Client: My target is the [phosphatase 2A protein]-leucine-carboxy methyltransferase from Mesangiospermae, possibly just one domain of it: MAKPVSDSHSNREAVQATNDDASASKLSCVKKGYMKDDYVHLFVRRPVRRSPIINRGYFARWAALRKLLNQFLDTEKNGGEKGNLKKQVLSLGAGFDTTYFQLQDEGRAPHLYVELDFKEVTSKKTTLIETCNHLRDKIGATASISQEKGEVLSDHYKLLPIDLRNIQQLDDVIALAGMDRRYVLTVNFLPLLFI

My starting design is an 82-residue minibinder: GYPVIIPLSMFENEEALEKSLKMIKEIKKAMGIYDKKLFKKAVKKIKKEYKKFKKGKITDIELLVAVIKIQEKNVKDVLKLQ

Structure prediction before any mutation:
Amino acid sequence: MAKPVSDSHSNREAVQATNDDASASKLSCVKKGYMKDDYVHLFVRRPVRRSPIINRGYFARWAALRKLLNQFLDTEKNGGEKGNLKKQVLSLGAGFDTTYFQLQDEGRAPHLYVELDFKEVTSKKTTLIETCNHLRDKIGATASISQEKGEVLSDHYKLLPIDLRNIQQLDDVIALAGMDRRYVLTVNFLPLLFI
Amino acid sequence: GYPVIIPLSMFENEEALEKSLKMIKEIKKAMGIYDKKLFKKAVKKIKKEYKKFKKGKITDIELLVAVIKIQEKNVKDVLKLQ
């Protein structure tokens, strides 16, 4: 993750620090016992401690999101086994979020989990997934991983670059990923008002 | 920031829409970003876009994006009160 040395280098370091702050905040919550995430440490280079107020705020947001996600994935259970056969999740701009891997461990992963983000983000995440055995094992042996394209394509997980400012790209990528809109829960982390 | 949550099935019919709006309200309460007046305003805008969708004036993906933008505006407005 080397960056150029210049004024653009400073901007790039600031962007990288912002992305790292999100992951570090989650790791701080995990280390203090507010939440469980066995994967976030793989995305944090330099752990930091956060104040109790910051940890509680981050935990509340994460807990609310996970409660909703569990309710969605558990809905329409017919004895429990077929509830997830059609359920799909579309995650927009989630960065280094680890939710798919957590769901895999819990036996709750949806039929299809699609992550869309800008190429700079997906390229970095693709590299981490490919080079970390713990992550790569969860994607499956048949996965197509392309660091050049910033893409991970597997039976149940897809990571794809997108410019979310282009609404037509979103429509195209949903279709290309093979999503069935009847069964999709969308989680959006990007501020579309500013894009 | 705060994620915006949208089940795409919310657009299937009015019952699904109301159920989803209740779910969105509870999530905003849990995240500490709920304001009764501002949420009612957002719901009114969402229902207006839903009517356009039912009339065939916009697609389901266009409705999704509109609902995301309405919710982002709602979060921004709530945070200004704090």
């Amino acid at each position: 993750m080397a960056k150029p040395v210049s004024d653009s280098h400073s901007n790039r370091e600031a962007v990288q620090a912002t992305n790292d702050d999100a992951s570090a905040s989650k790791l701080s919550c995990v280390k203090k016992g507010y939440m469980k995430d066995d994967y976030v440490h793989l995305f944090v280079r330099r752990p930091v401690r956060r104040s109790p107020i910051i940890n509680r705020g981050y935990f509340a947001r994460w807990a609310a999101l996970r409660k909703l996600l569990n309710q969605f994935l558990d809905t329409e259970k017919n004895g429990g086994e077929k509830g997830n056969l059609k359920k799909q999740v579309l995650s927009l701009g989630a960065g280094f979020d680890t939710t798919y891997f957590q769901l895999q461990d819990e036996g709750r992963a949806p039929h299809l989990y699609v992550e869309l983000d800008f190429k700079e983000v997906t390229s970095k995440k693709t590299t981490l997934i490919e080079t970390c055995n713990h992550l790569r094992d969860k994607i499956g042996a048949t996965a197509s991983i392309s660091q050049e394209k910033g893409e991970v394509l597997s039976d149940h997980y897809k990571l794809l670059p997108i410019d979310l400012r282009n609404i037509q790209q979103l429509d195209d990528v949903i279709a290309l990923a093979g999503m069935d809109r009847r069964y999709v829960l969308t989680v959006n982390f990007l501020p579309l008002l500013f894009i | 920031g705060y994620p915006v949550i949208i089940p795409l099935s919310m657009f299937e019919n009015e019952e699904a829409l109301e159920k989803s709006l209740k779910m969105i309200k509870e999530i905003k309460k849990a995240m500490g970003i709920y304001d009764k007046k501002l949420f009612k305003k957002a719901v009114k805008k969402i229902k207006k876009e839903y009517k356009k969708f039912k009339k065939g004036k916009i697609t389901d993906i266009e409705l999704l994006v509109a609902v995301i933008k309405i919710q982002e505006k709602n979060v921004k407005d709530v945070l200004k009160l704090q």

Where does it sit?

Consultant: A binder strand pairs with the target strand running from Val184 to Asn188. The binder's second helix lies against target Ala64 and Leu68, while its fourth spans target Ile167, Asp171, Arg181 and the stretch from Pro191 to Leu193. All structures and binding effects here are computed, not measured.

Client: What do the binder mutations S9D and I61V do together?

Consultant: They are expected to reduce affinity sharply. Binder Ser9 only grazes target Arg181, Arg182 and Val184, while binder Ile61 rests against target Leu170 and Asp171. The variant has no reliable predicted placement, and neither mutation can be singled out. The starting design stays.

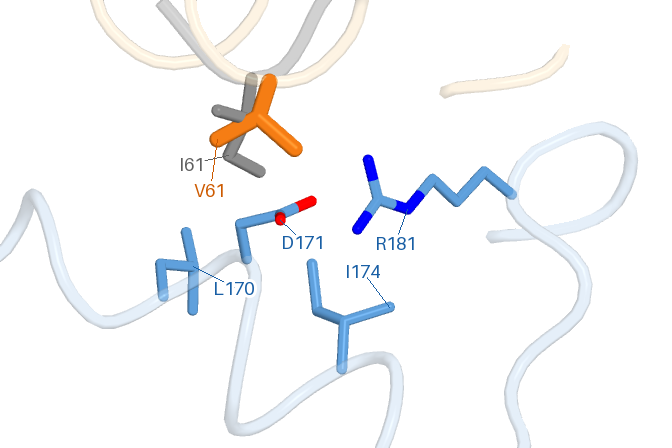
I61V near target Leu170, Asp171, Ile174 and Arg181, with the old side chain gray, the new one orange and target residues blue. The close-ups each come from a single predicted structure, whose polar contacts are dashed; a bond that most other predictions lack is treated as absent in the text.

Client: And V4H with M23F?

Consultant: This pair is also expected to reduce affinity greatly. Binder Val4 makes a backbone hydrogen bond with target Asn188, and binder Met23 touches target Leu68. Histidine might suit the strand less well, or phenylalanine might crowd the helix, but there is no dependable model of the complex to decide.

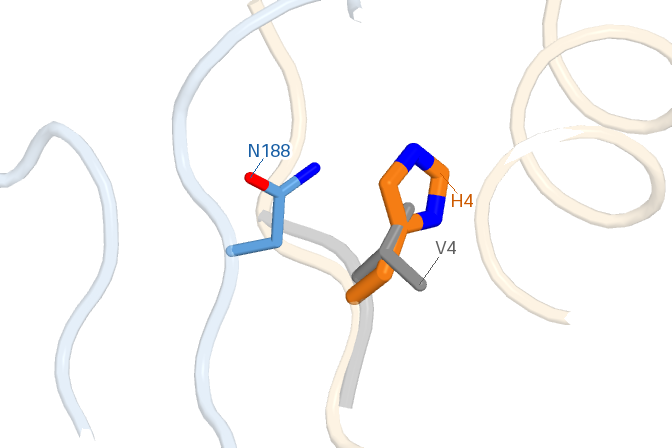
V4H beside target Asn188.

Client: What about I6V?

Consultant: It is expected to enhance affinity substantially, and it becomes the best design so far. Both residues make the same backbone hydrogen bond from the binder strand to target Thr186, so the contacts don't explain the gain. Valine keeps the branching that favors strands and, being one carbon smaller, may fit more easily.

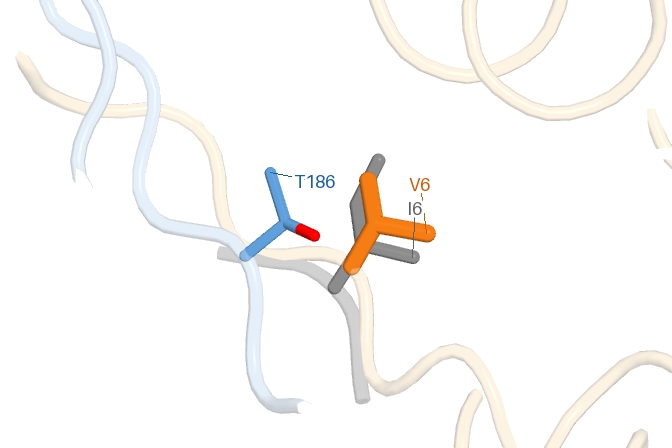
I6V beside target Thr186.

Client: What if L8Q is added?

Consultant: That is expected to enhance affinity, so it is carried forward. In the binder's first helix, Gln8 retains leucine's contacts with target Arg181 and Val184, including the backbone bond to Val184, and adds a hydrogen bond to target Thr186. Its amide plausibly helps by supplying a polar partner that leucine cannot. Elsewhere, the shifts include binder Ile27 reaching target Leu65 and binder Ile61 leaving target Arg181.

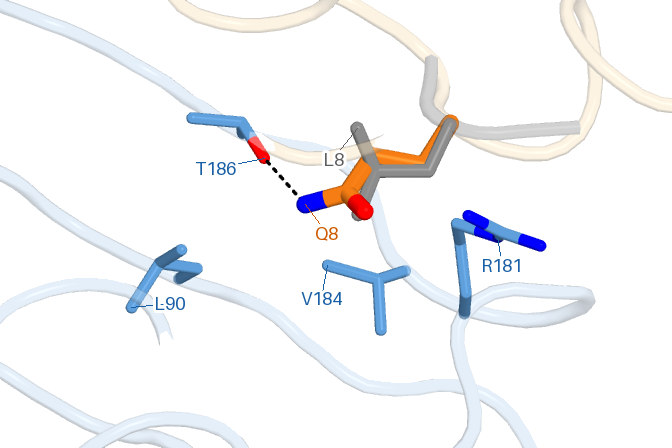
L8Q among target Leu90, Arg181, Val184 and Thr186.

Client: How does S9Y fare?

Consultant: It is expected to reduce affinity and is dropped. Where the binder's serine only brushed the surface, tyrosine lies against target Phe72 and Arg182. The ring may carry a cost that these contacts don't reveal: touching more of the target need not improve a design.

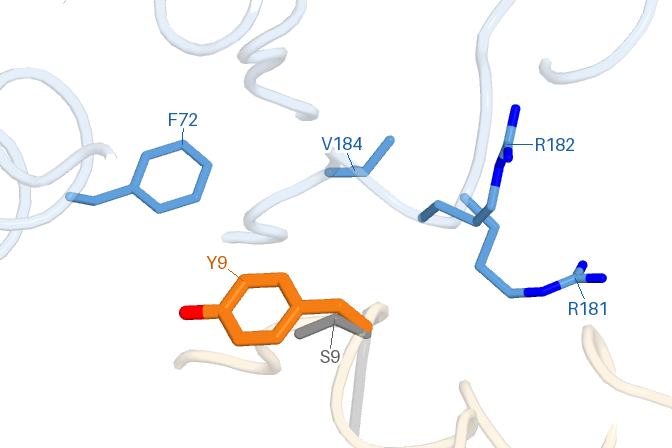
S9Y near target Phe72, Arg181, Arg182 and Val184.

Client: What happens with I5N and D60W?

Consultant: Together they are expected to reduce affinity severely. Binder Ile5 sits among hydrophobic target residues Leu68, Leu185 and Val187, and binder Asp60 forms a salt bridge with target Arg181, though it is also near the like-charged target Asp171. The variant cannot be placed with confidence. Losing either the hydrophobic side chain or the salt bridge could be responsible.

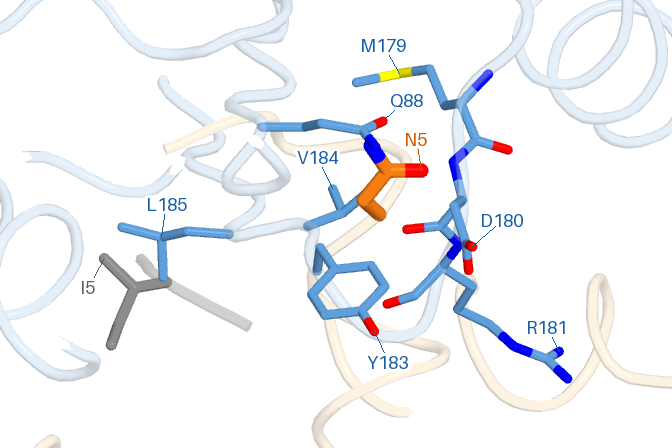
I5N, overlaid on the earlier design's pose, with target Gln88, Arg181, Tyr183, Val184 and Leu185 among the residues drawn.

Client: And F11E with I68N?

Consultant: That variant is expected to reduce affinity by a wide margin, and its position on the target is uncertain. Binder Phe11 hardly reaches target Arg181, whereas binder Ile68 leans on target Asn188 and Leu192. Both mutations make a hydrophobic position polar, which could disturb the interface or the binder's own fold.

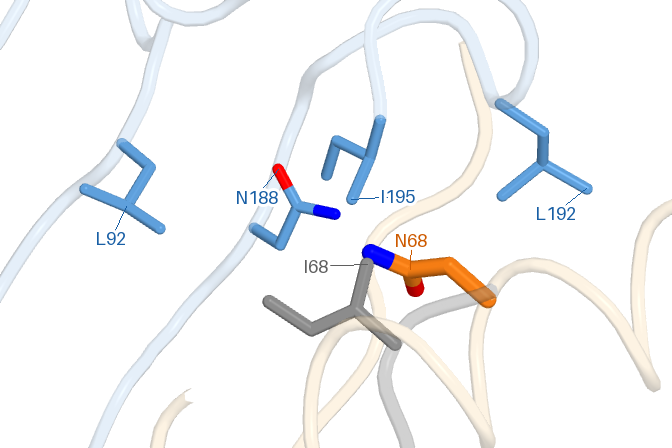
I68N near target Leu92, Asn188, Leu192 and Ile195.

Client: What does V75A do?

Consultant: It is expected to reduce affinity, so valine stays. Neither residue at this position in the binder's fourth helix makes a lasting target contact. Any effect is presumably indirect, perhaps through looser packing within the binder.

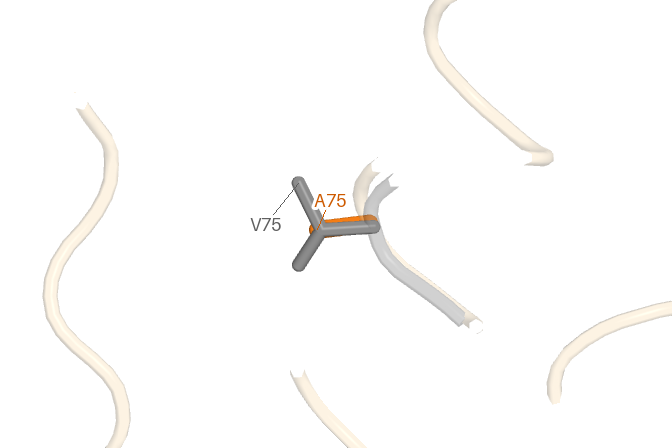
V75A, with no target residue close enough to draw.

Client: How about I27F with I61T?

Consultant: The pair is expected to enhance affinity, and both join the best design so far. Binder Phe27 covers target Ala64, Leu65 and Leu68 as isoleucine did, but with a larger hydrophobic side chain. Binder Thr61 stays against target Ile167, Leu170 and Asp171 and gains hydrogen bonds to Asp171 and Arg181, charged neighbors that suit a hydroxyl. Binder Tyr2 also picks up a hydrogen bond to target Arg61, while binder Met31 loses touch with target Arg61 and Ala64. Either mutation, or both, could account for the gain.

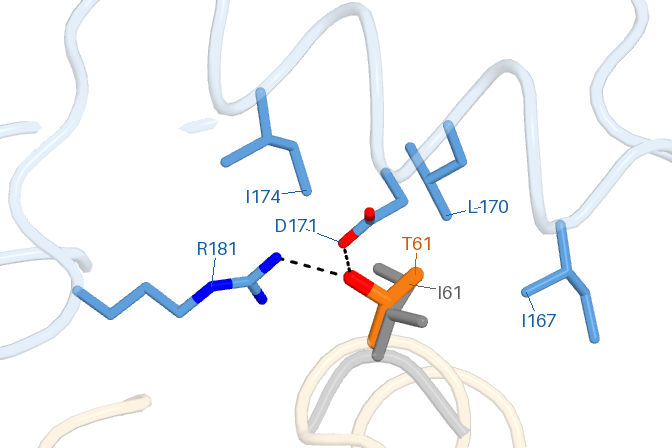
I61T among target Ile167, Leu170, Asp171, Ile174 and Arg181.

Client: And A16E?

Consultant: Predicted affinity is essentially unchanged, and the mutation is not kept. Neither alanine nor glutamate at this spot in the binder's second helix engages the target consistently.

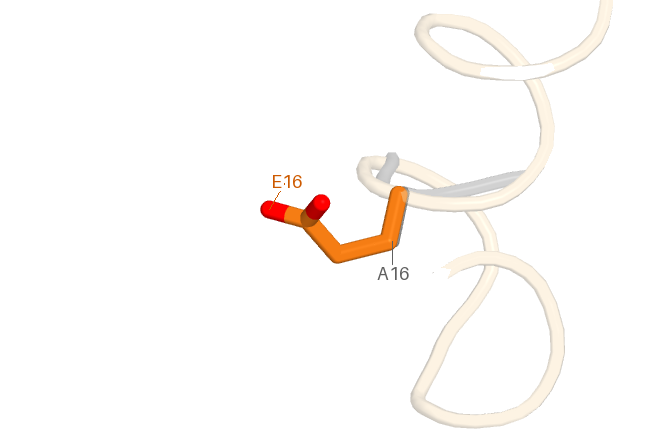
A16E, with no target residue near enough to show.

Client: What about V6S with F27Y?

Consultant: These are expected to reduce affinity drastically, leaving no trustworthy bound structure. Binder Val6 pairs through its backbone with target Thr186, and serine may support that strand less well. Binder Phe27 faces target Ala64, Leu65 and Leu68, where tyrosine's hydroxyl might lack a partner. The two effects can't be separated.

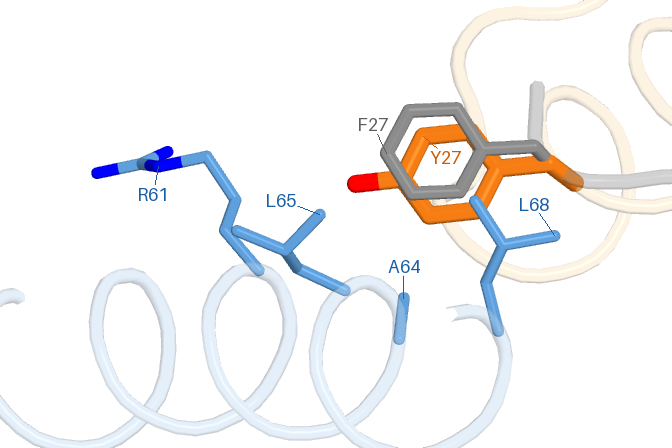
F27Y, overlaid on the earlier design's pose, near target Arg61, Ala64, Leu65 and Leu68.

Client: How do Y2F and Q8M compare with the best design so far?

Consultant: Affinity is expected to stay about level, so neither is adopted. Binder Phe2 still touches target Arg61 but lacks tyrosine's hydrogen bond. Binder Met8 keeps the packing and backbone bond of Gln8 while giving up its hydrogen bonds to target Arg181 and Thr186. Those bonds therefore look dispensable, at least in this combination, and the earlier gain from glutamine may owe something to a long, flexible shape that methionine shares.

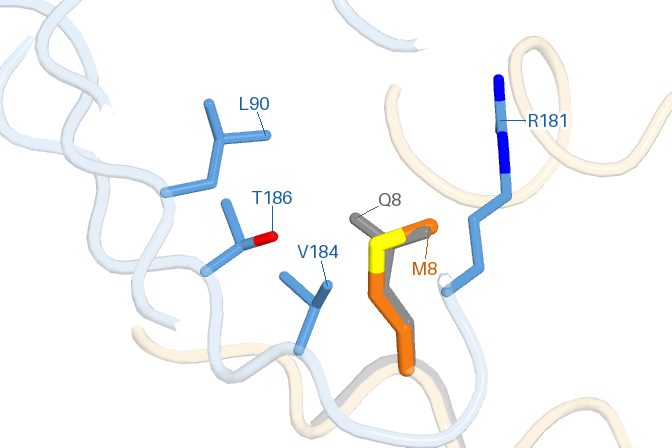
Q8M among target Leu90, Arg181, Val184 and Thr186.

Client: And A30S with E72S?

Consultant: Little change in affinity is expected, and both are set aside. Binder position 30 just skims target Ala64 either way. Binder Glu72 lies along target Pro191 to Leu193 and hydrogen-bonds to target Asn188 and the backbone of Leu192 and Leu193, whereas serine keeps only a contact with Leu192. Binder Tyr2 and Ile68 also lose interactions. New contacts from binder Lys69 to target Ile195 and binder Lys73 to target Leu192 may compensate.

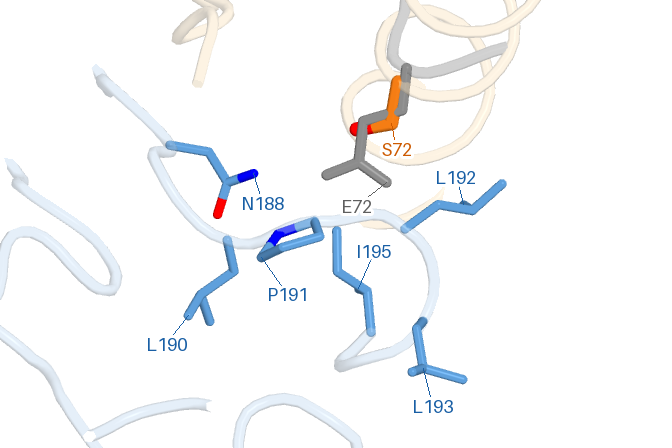
E72S near target Asn188, Leu190, Pro191, Leu192, Leu193 and Ile195.

Client: What does I5Q do?

Consultant: On its own, it is expected to reduce affinity steeply. Binder Ile5 rests on target Leu68, and with glutamine there the binder finds no convincing placement. This suggests the position needs a hydrophobic side chain, which also fits the earlier variant containing I5N.

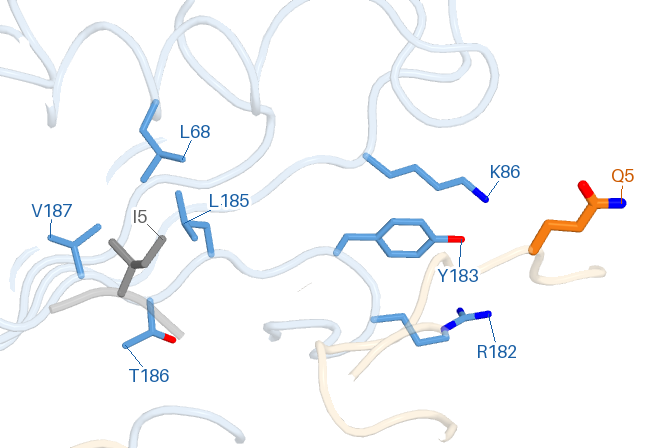
I5Q, overlaid on the earlier design's pose, with target residues including Leu68, Leu185, Thr186 and Val187.

Client: And K73E?

Consultant: It is expected to leave affinity much the same, so lysine stays. Binder Lys73 has only a glancing contact with target Leu193, and glutamate has no persistent one, which probably explains why reversing the charge matters so little.

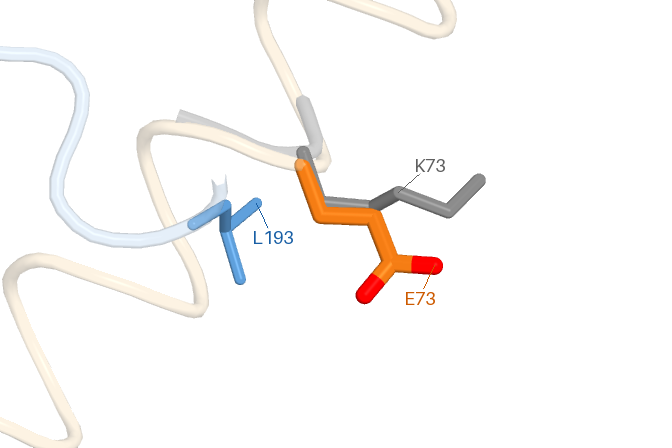
K73E near target Leu193.

Client: Which design ranks best overall?

Consultant: The one carrying I6V, L8Q, I27F and I61T. Its interface is confidently modelled, and its predicted affinity is far above that of the start. Its sequence is: GYPVIVPQSMFENEEALEKSLKMIKEFKKAMGIYDKKLFKKAVKKIKKEYKKFKKGKITDTELLVAVIKIQEKNVKDVLKLQ

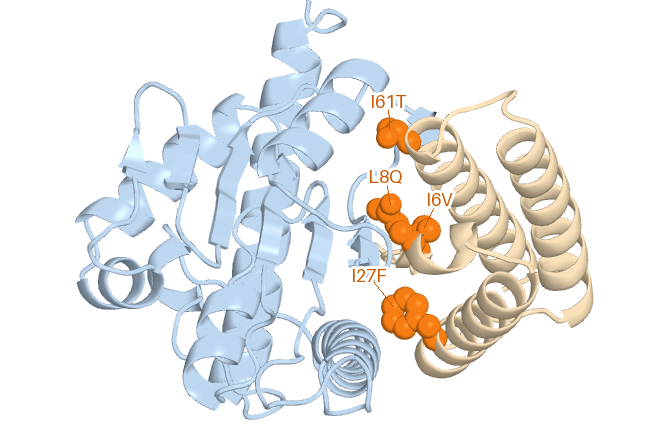
The final complex, with the target pale blue, the binder pale orange and side chains that differ from the start as orange spheres.

Client: So what does this target want from a binder?

Consultant: The predictions favor backbone pairing from binder positions 4, 6 and 8 to target Asn188, Thr186 and Val184. Along that stretch they prefer hydrophobic isoleucine at 5, compact valine at 6 and glutamine at 8, with methionine comparable when accompanied by Y2F. On the binder's helices they favor Phe27 on the hydrophobic patch around target Leu68 together with Thr61 by target Asp171 and Arg181, a combination assessed only as a pair.

They argue against a polar residue at binder position 5, tyrosine at 9 and alanine at 75. Binder Val4, Phe11, Met23, Asp60 and Ile68 are safest retained, though that evidence comes only from paired mutations. Binder positions 16 and 73 tolerate glutamate, and even the many hydrogen bonds of binder Glu72 appear replaceable.